A tryptophan, set in a loop between a helix and a strand, is the most distinctive residue of this site on a putative small-conductance mechanosensitive channel from Sphingomonadaceae. The binder is a nanobody, numbered sequentially along its chain rather than by an antibody scheme. Every structure and binding effect here comes from calculation, not from experiment.

The target, possibly a single domain of the channel: MLGTVFLYVDPTADVARIRAKLVEVTTANARWDKRVVLLQVTDHRADALELRCLLSARNAGVAFDLRCDVREAMLDFLRTEMPEALVRGRQRIETAEGAAMVPFTRPSDAAG

The starting nanobody: EVQLVESGGGLVQAGGSLRLSCVASGINFDLYYMAWYRQPPGNERDWVATIVYDLTFYADSVKGRFTVSRDNAKNTLYLQMNSLEPEDTATYYCWDQPRNIWGQGTLVTVSS

The two are predicted to dock like this:
């Protein structure tokens, strides 16, 4: 039985590191049936990468619990060890001296 | 294009050993997420073993008798099969999980 967990991360995130953590978290969980653990980038949106985690378990009930365990562990990992991977808004503000990319910049219609 | 080619199958007496190889060709890639499956005559394809980085996992029916290994320098995945039984008779396939690519299979026949 395959279960899916989706994660959404910043487009600049180190996917290889996230992929390695999925393997660590999943292989340490007794609910995993040892057949499938795989993370793939399945979509690129304007502000996020979609990561699909495929996990196998013995049956649907175990698969649901495994998905919950892995989702929580991966979100905790992203929050505490990879905060740069959390989806962020970005705005480029161009000035007479140059351009900079800054997170959480307030929009300015007049400055354009 | 990536291709997987299994080899090393053949006829062997019960209690004997065989070593299967799965050679990847086409482009450079790692073999970190691979599996072996087998299809007994007239039956569905069954999971045999999984390798994720240096971690290996086995179906209960082959645990202790089969060993998966990988040589990335040769782009080759191996399945060492010891203490073979007639029930091990099947076509054996290697599977690259990230690319969802299967080899053509290699037939193993274990006579009693």
């Amino acid at each position: 039985m395959l279960g899916t967990v989706f994660l959404y991360v910043d487009p600049t995130a180190d996917v290889a590191r996230i992929r390695a953590k999925l393997v660590e978290v999943t292989t340490a969980n007794a609910r995993w049936d040892k057949r499938v653990v795989l993370l793939q980038v399945t979509d690129h949106r304007a502000d996020a990468l979609e990561l699909r985690c495929l996990l196998s378990a013995r049956n649907a009930g175990v698969a649901f619990d495994l998905r919950c365990d892995v989702r929580e562990a991966m979100l905790d990992f992203l929050r505490t060890e990879m905060p740069e991977a959390l989806v962020r808004g970005r705005q480029r503000i161009e000035t007479a001296e140059g351009a900079a990319m800054v997170p959480f910049t307030r929009p300015s219609d007049a400055a354009g | 294009e990536v291709q997987l080619v299994e080899s090393g199958g053949g006829l062997v007496q019960a209690g004997g050993s065989l070593r299967l190889s799965c050679v990847a060709s086409g482009i450079n890639f790692d073999l970190y997420y691979m599996a072996w499956y087998r299809q007994p005559p007239g039956n569905e394809r069954d999971w045999v073993a999984t390798i994720v980085y240096d971690l290996t996992f086995y179906a209960d029916s082959v645990k202790g008798r089969f060993t998966v290994s990988r040589d990335n320098a040769k782009n080759t995945l191996y399945l060492q099969m010891n203490s073979l039984e007639p029930e091990d008779t099947a076509t054996y396939y290697c599977w690259d999980q990230p690319r969802n690519i299967w080899g053509q299979g290699t037939l193993v026949t274990v006579s009693s």

On the target, that tryptophan is Trp32, and it shares its loop with Lys34 and Arg35. The helix contributes Arg19, Ala20, Val23, Glu24 and Thr27, and the strand runs from Val36 to Gln40. All substitutions are in the nanobody. Each design is made from and compared with the incumbent, the best design so far.

What does P98E do in CDR3, where Pro98 rests against the target's Leu38 and forms a backbone hydrogen bond with Gln40?

Result: The substitution is computed to be favorable, and this design becomes the incumbent. Glu98 keeps both interactions and also packs against Gln40, so its longer reach along the strand may explain the gain.

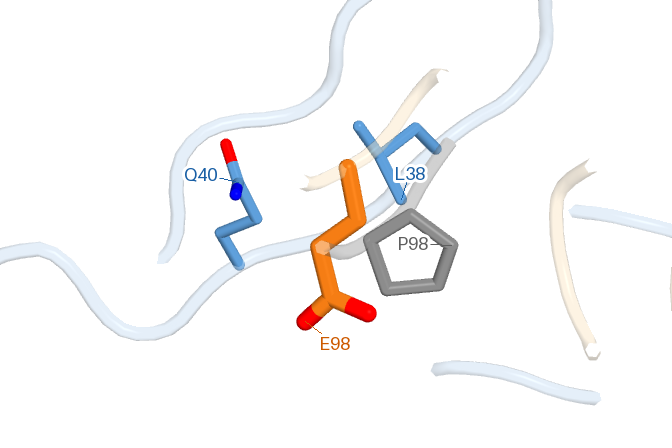
P98E beside the target's Leu38 and Gln40, with the old side chain gray, the new one orange and target residues blue. Each close-up shows one of several predicted models, with close polar atoms joined by dashes; the text follows the consensus of the predictions, so the two can differ.

How does T50V/Y53Q/F57L fare in CDR2? Thr50 hydrogen-bonds to the target backbone at Lys34 and Arg35, Tyr53 grazes Arg19, and Phe57 lies against Thr27, Trp32 and Lys34.

Result: Predicted affinity falls sharply, and no reliable binding pose emerges. A hydroxyl and two aromatic rings disappear together, so the blame cannot be assigned.

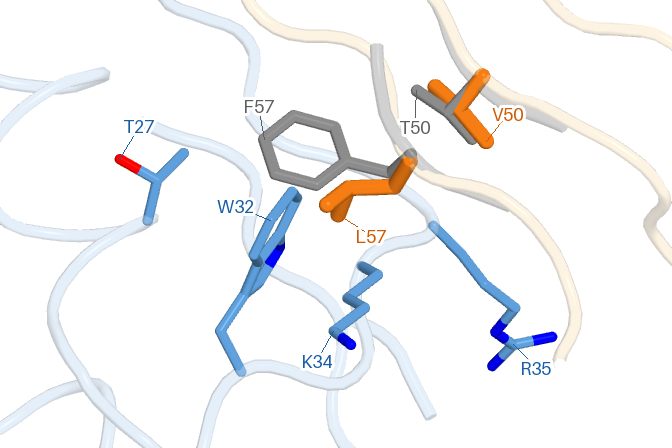
F57L and T50V, placed in the incumbent's pose near the target's Thr27, Trp32, Lys34 and Arg35.

What about Y33H in CDR1, where Tyr33 now touches the target's Val37 and Leu38?

Result: It is predicted to be harmless but brings no gain, so the incumbent stays. His33 holds on to Leu38 and lets go of Val37, suggesting that a smaller ring is enough here.

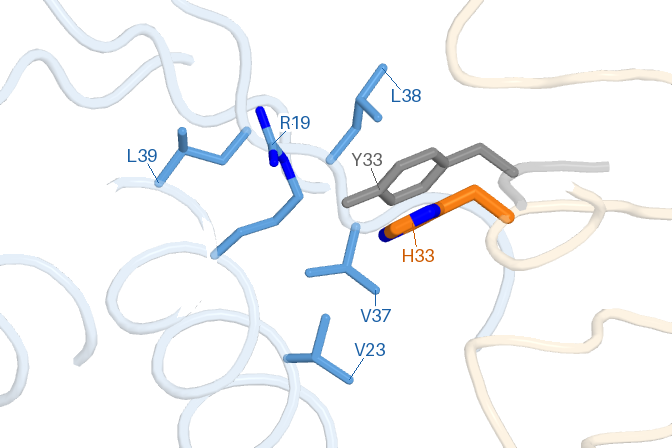
Y33H with the target's Arg19, Val23, Val37 and Leu38.

What happens with T50E, which puts an acid in place of the threonine bonded to the backbone of the target's Lys34 and Arg35?

Result: The calculation strongly disfavors it and cannot settle on a pose. An acid might seem suited to these basic residues, but threonine's partner is their backbone, and glutamate is probably too long for that role.

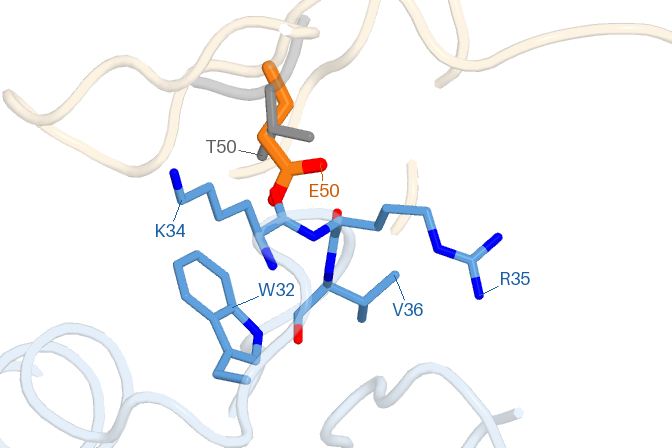
T50E, placed in the incumbent's pose by the target's Trp32, Lys34 and Arg35.

And T50Y, which exchanges the same backbone-bonding threonine for an aromatic residue with its own hydroxyl?

Result: This is computed to be highly unfavorable, with no dependable pose. Tyrosine carries its hydroxyl at the far end of a bulky ring, presumably in the wrong place for the target's loop.

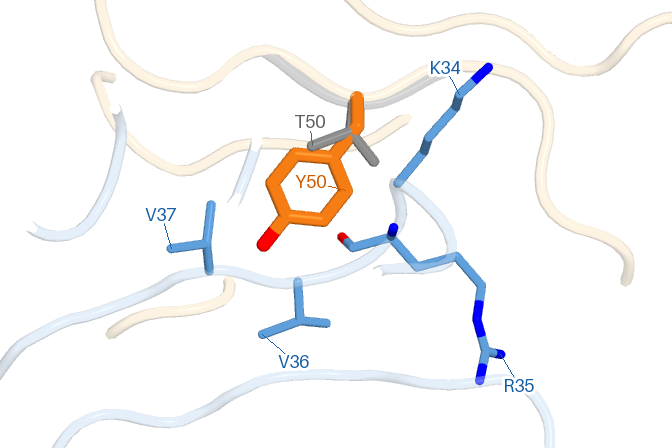
T50Y, placed in the incumbent's pose by the target's Lys34, Arg35 and Val36.

What follows from F57M, a flexible hydrophobic chain in place of the ring that meets the target's Thr27, Trp32 and Lys34?

Result: Predicted affinity drops steeply, and the binder's placement becomes uncertain. Hydrophobicity alone seems insufficient where a flat, rigid ring can cover both helix and loop.

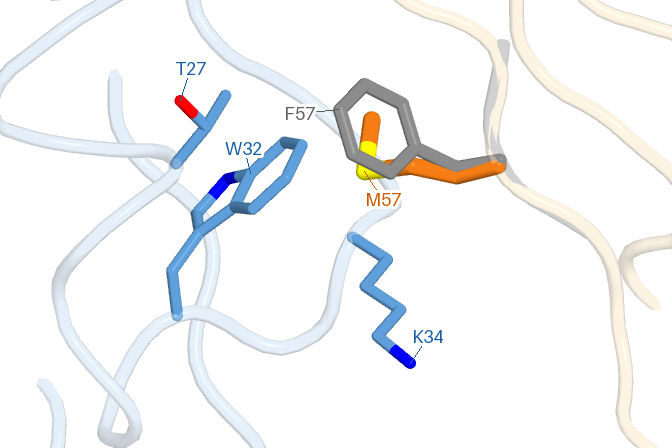
F57M, placed in the incumbent's pose against the target's Thr27, Trp32 and Lys34.

How does T50D compare, with a shorter acid replacing the threonine that bonds to the target backbone at Lys34 and Arg35?

Result: It is predicted to be very harmful and yields no convincing pose. Aspartate is close to threonine in size, but its carboxylate cannot donate a hydrogen bond. Taken together, the variants suggest a need for a small, neutral side chain with a hydroxyl.

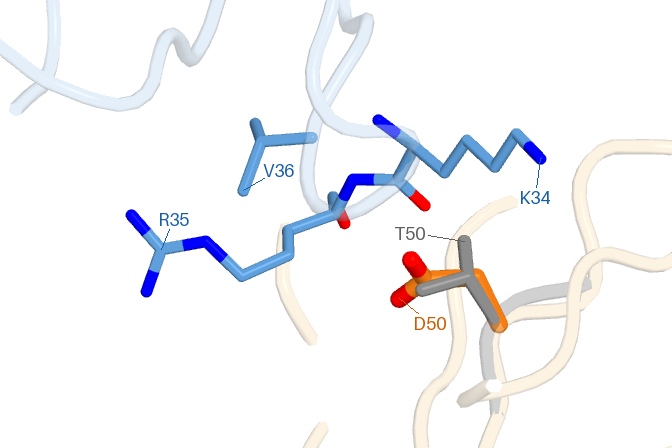
T50D, placed in the incumbent's pose next to the target's Lys34, Arg35 and Val36.

What does Y33H/L55K/Q97M do across the three CDRs? Tyr33 touches the target's Val37 and Leu38, Leu55 only brushes Val23 and Thr27, and Gln97 hydrogen-bonds to the backbone of Arg35.

Result: The combination is favored by the calculation, and all three substitutions carry forward. His33 contacts Leu38, Lys55 rests on Thr27, and Met97 lies along Val36 and Val37. The binder's Thr50 loses its bond to Arg35. Methionine against valines is a plausible source of the gain, since Y33H was neutral alone, but no substitution can be singled out.

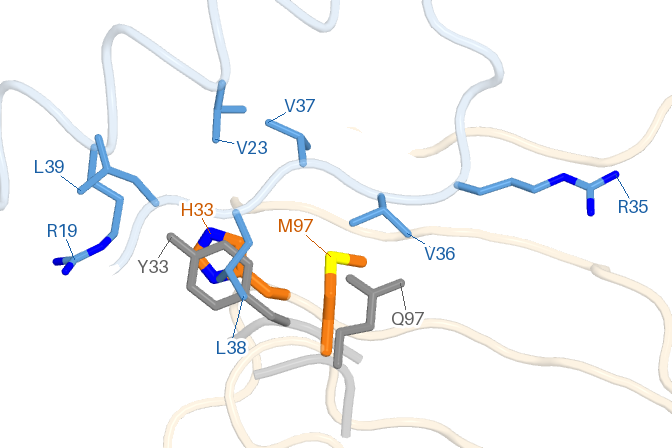
Y33H and Q97M among the target's Arg19, Val23, Arg35, Val36, Val37 and Leu38.

What is the effect of V52T/Y53N/F57L in CDR2? Val52 sits against the target's Val23 and Val37, Tyr53 against Ala20 and Val23, and Phe57 against Thr27, Trp32 and Lys34.

Result: Predicted affinity falls a long way, and no trustworthy pose remains. Each replacement is smaller or more polar, which probably weakens the cover of a largely hydrophobic patch, though their shares are unknown.

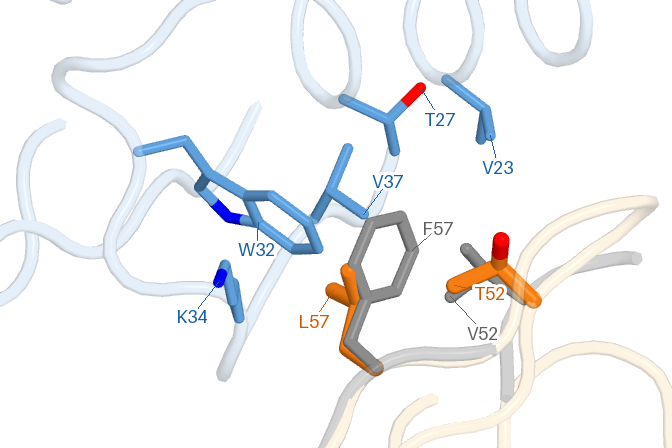
F57L and V52T, placed in the incumbent's pose near the target's Val23, Thr27, Trp32, Lys34 and Val37.

What does V52T do by itself, at the valine tucked against the target's Val23 and Val37?

Result: Even alone it is computed to be strongly unfavorable, leaving the pose unresolved. Threonine has nearly valine's shape, so the likely cost is burying a hydroxyl against nonpolar side chains.

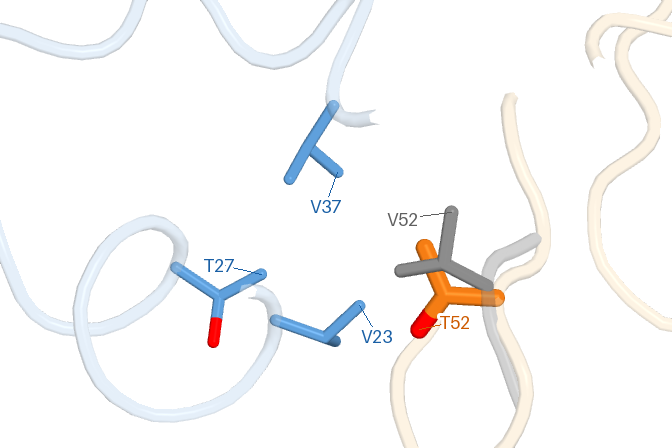
V52T, placed in the incumbent's pose by the target's Val23, Thr27 and Val37.

How does F57M fare in the present incumbent, where Phe57 still contacts the target's Thr27, Trp32 and Lys34?

Result: Once more the calculation heavily disfavors it and finds no secure pose. The substitutions adopted elsewhere do not appear to make up for the missing ring.

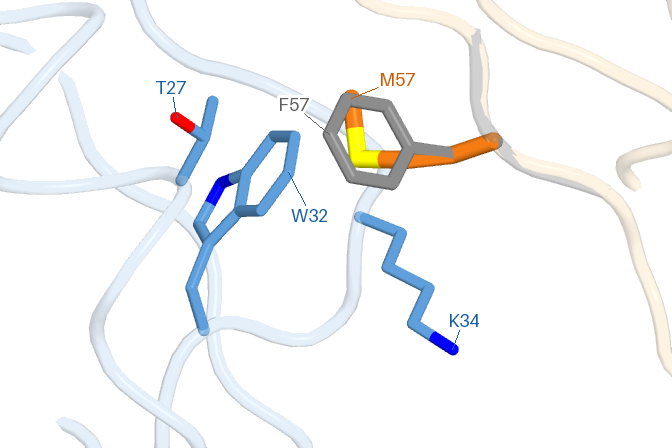
F57M, placed in this incumbent's pose beside the target's Thr27, Trp32 and Lys34.

What comes of K55Y in CDR2, where Lys55 leans on the target's Thr27?

Result: Predicted affinity is about unchanged, and Lys55 is retained. Tyr55 spreads over Val23, Glu24 and Thr27 on the helix, yet the wider contact brings no benefit. This position may simply be tolerant.

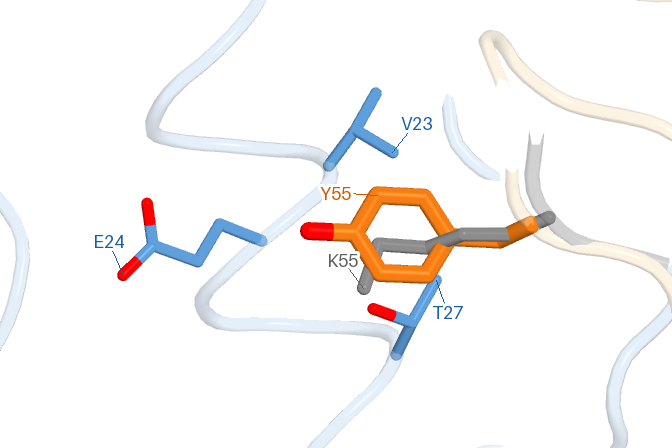
K55Y along the target's Val23, Glu24 and Thr27.

What about F57W, a larger aromatic in place of the phenylalanine facing the target's Thr27, Trp32 and Lys34?

Result: The substitution is predicted to be severely harmful. Trp57 reaches the same residues, while the binder's Lys55 loses touch with Thr27. These contacts hardly explain so large a loss. With the methionine results, it suggests that the site needs phenylalanine's particular size and shape.

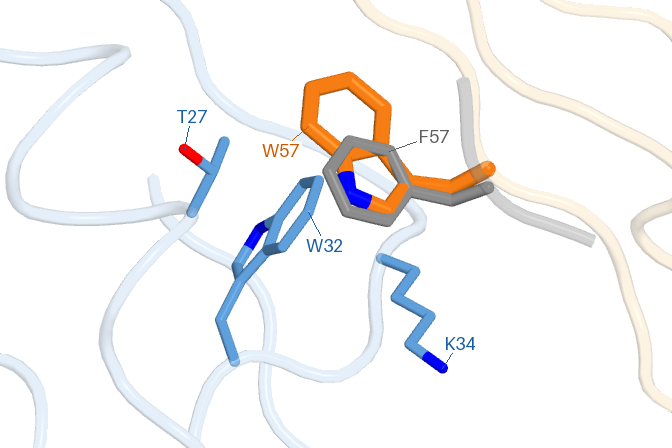
F57W against the target's Thr27, Trp32 and Lys34.

What happens with M97E in CDR3, where Met97 lies on the target's Val36 and Val37?

Result: Predicted affinity falls markedly. Glu97 packs against Val36 and Leu38 and hydrogen-bonds to the backbone of Val37, but that bond probably cannot repay the cost of stripping water from a charge on this hydrophobic stretch.

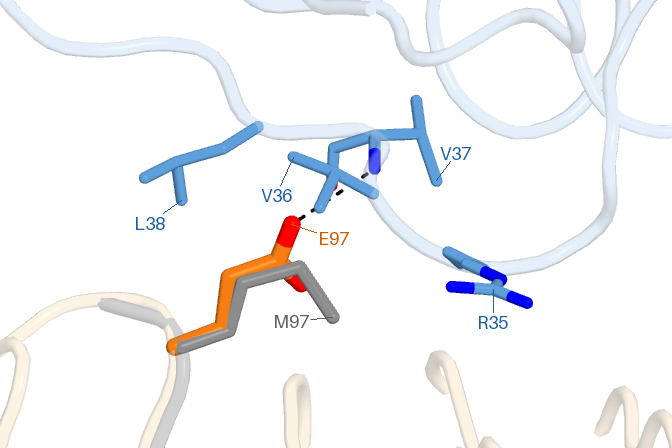
M97E beside the target's Arg35, Val36, Val37 and Leu38.

And M97K, which brings a positive charge to the methionine's place on the target's Val36 and Val37?

Result: This too is strongly disfavored by the calculation, and no clear pose is found. Both charges do poorly, which points to a preference for an uncharged side chain.

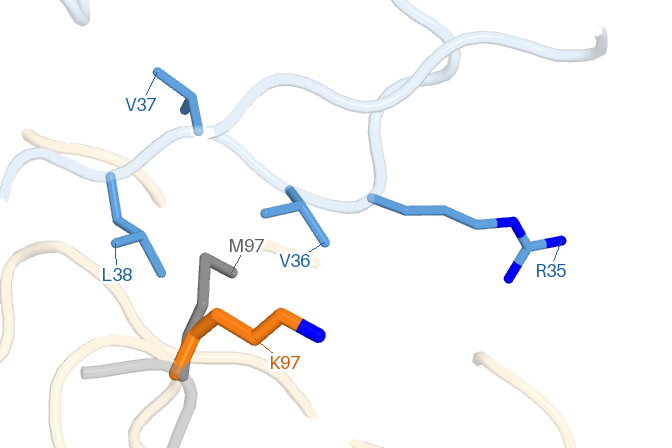
M97K, placed in the incumbent's pose by the target's Arg35, Val36, Val37 and Leu38.

What does E98F do in CDR3, where Glu98 at this stage touches the target's Leu38?

Result: Predicted affinity rises, making this design the incumbent. Phe98 packs against Arg19 and Gln40 and forms a backbone hydrogen bond with Gln40. Its ring probably offers a broad face to these long side chains, linking helix and strand.

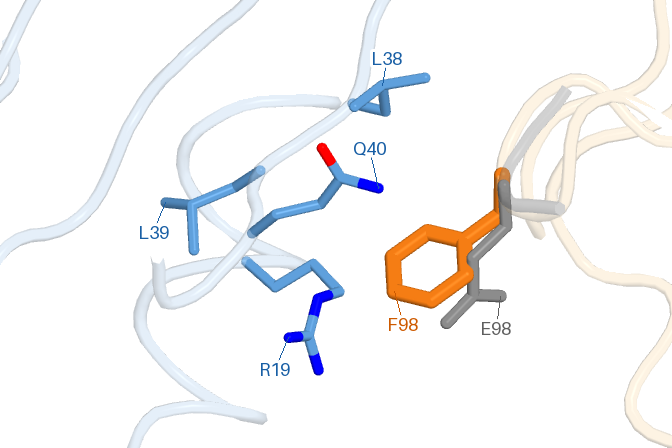
E98F with the target's Arg19, Leu38, Leu39 and Gln40.

How does H33V/W95L/F98L fare, with aliphatic residues replacing rings in CDR1 and CDR3? His33 touches the target's Arg19 and Leu38, Trp95 touches Val36, and Phe98 meets Arg19 and Gln40, bonding to the latter through its backbone.

Result: It is computed to be very unfavorable, and the binder adopts a different pose. Val33 moves to Ala20 and Val23, Leu95 makes no lasting contact, and Leu98 keeps only Arg19. The rings may jointly hold the binder on the strand, but their separate roles are not resolved.

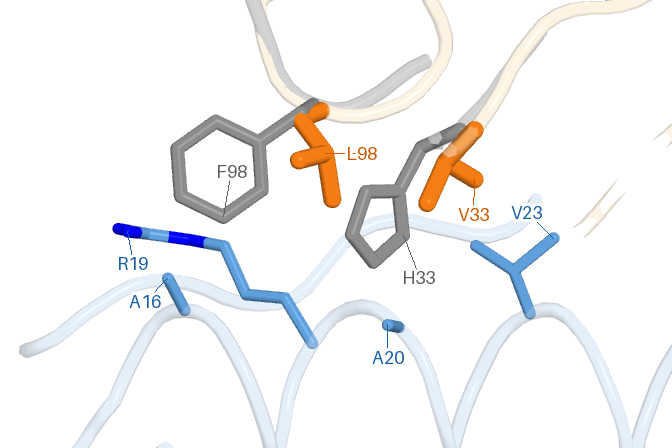
F98L and H33V near the target's Ala16, Arg19, Ala20 and Val23, with the old binder superposed.

What is the effect of V52I/Y53L/F57Y in CDR2? Val52 contacts the target's Val23 and Val37, Tyr53 covers Ala20 and Val23, and Phe57 meets Thr27, Trp32 and Lys34.

Result: These conservative substitutions are together predicted to be highly harmful, and the pose shifts. Ile52 now touches Val23, Thr27 and Trp32, Leu53 has no stable partner, and both Tyr57 and Lys55 are off Thr27. His33 trades Arg19 and Leu38 for Val23. New hydrogen bonds involving backbone, from the binder's Tyr37 to Arg35 and from Phe98 to Arg19, do not compensate. CDR2 seems to need a close fit, though no single cause is isolated.

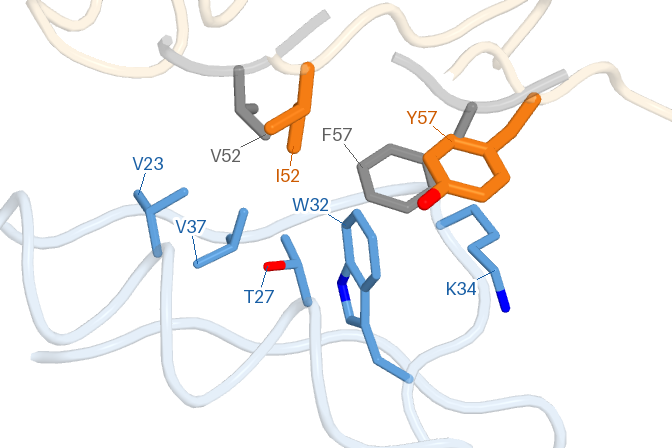
V52I and F57Y with the target's Val23, Thr27, Trp32, Lys34 and Val37.

The best design overall carries Y33H/L55K/Q97M/P98F, with position 98 changed by way of glutamate. Its predicted affinity is far higher than that of the starting nanobody, and its interface is modelled with confidence.

Its sequence: EVQLVESGGGLVQAGGSLRLSCVASGINFDLYHMAWYRQPPGNERDWVATIVYDKTFYADSVKGRFTVSRDNAKNTLYLQMNSLEPEDTATYYCWDMFRNIWGQGTLVTVSS

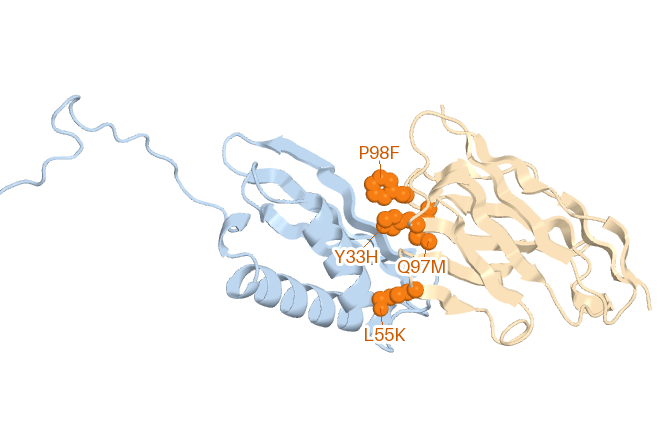
The whole final complex, with the target pale blue, the binder pale orange and side chains that differ from the start as orange spheres.

For this target, the predictions favor a precisely fitted CDR2: the small hydroxyl side chain of Thr50 at the backbone of the target's Lys34, nonpolar Val52 against Val23 and Val37, and Phe57 over Thr27, Trp32 and Lys34. In CDR3 they favor an uncharged chain such as Met97 on the target's Val36 and Leu38, and an aromatic ring at position 98 against Arg19 and Gln40. The binder's Trp47, Tyr53 and Trp95 also line the interface, but none is tested alone. There is more freedom at position 33, which accepts tyrosine or histidine, and at position 55, which accepts lysine or tyrosine. The predictions argue against acids or bulk at 50, a polar group at 52, a flexible chain or larger ring at 57, and either charge at 97.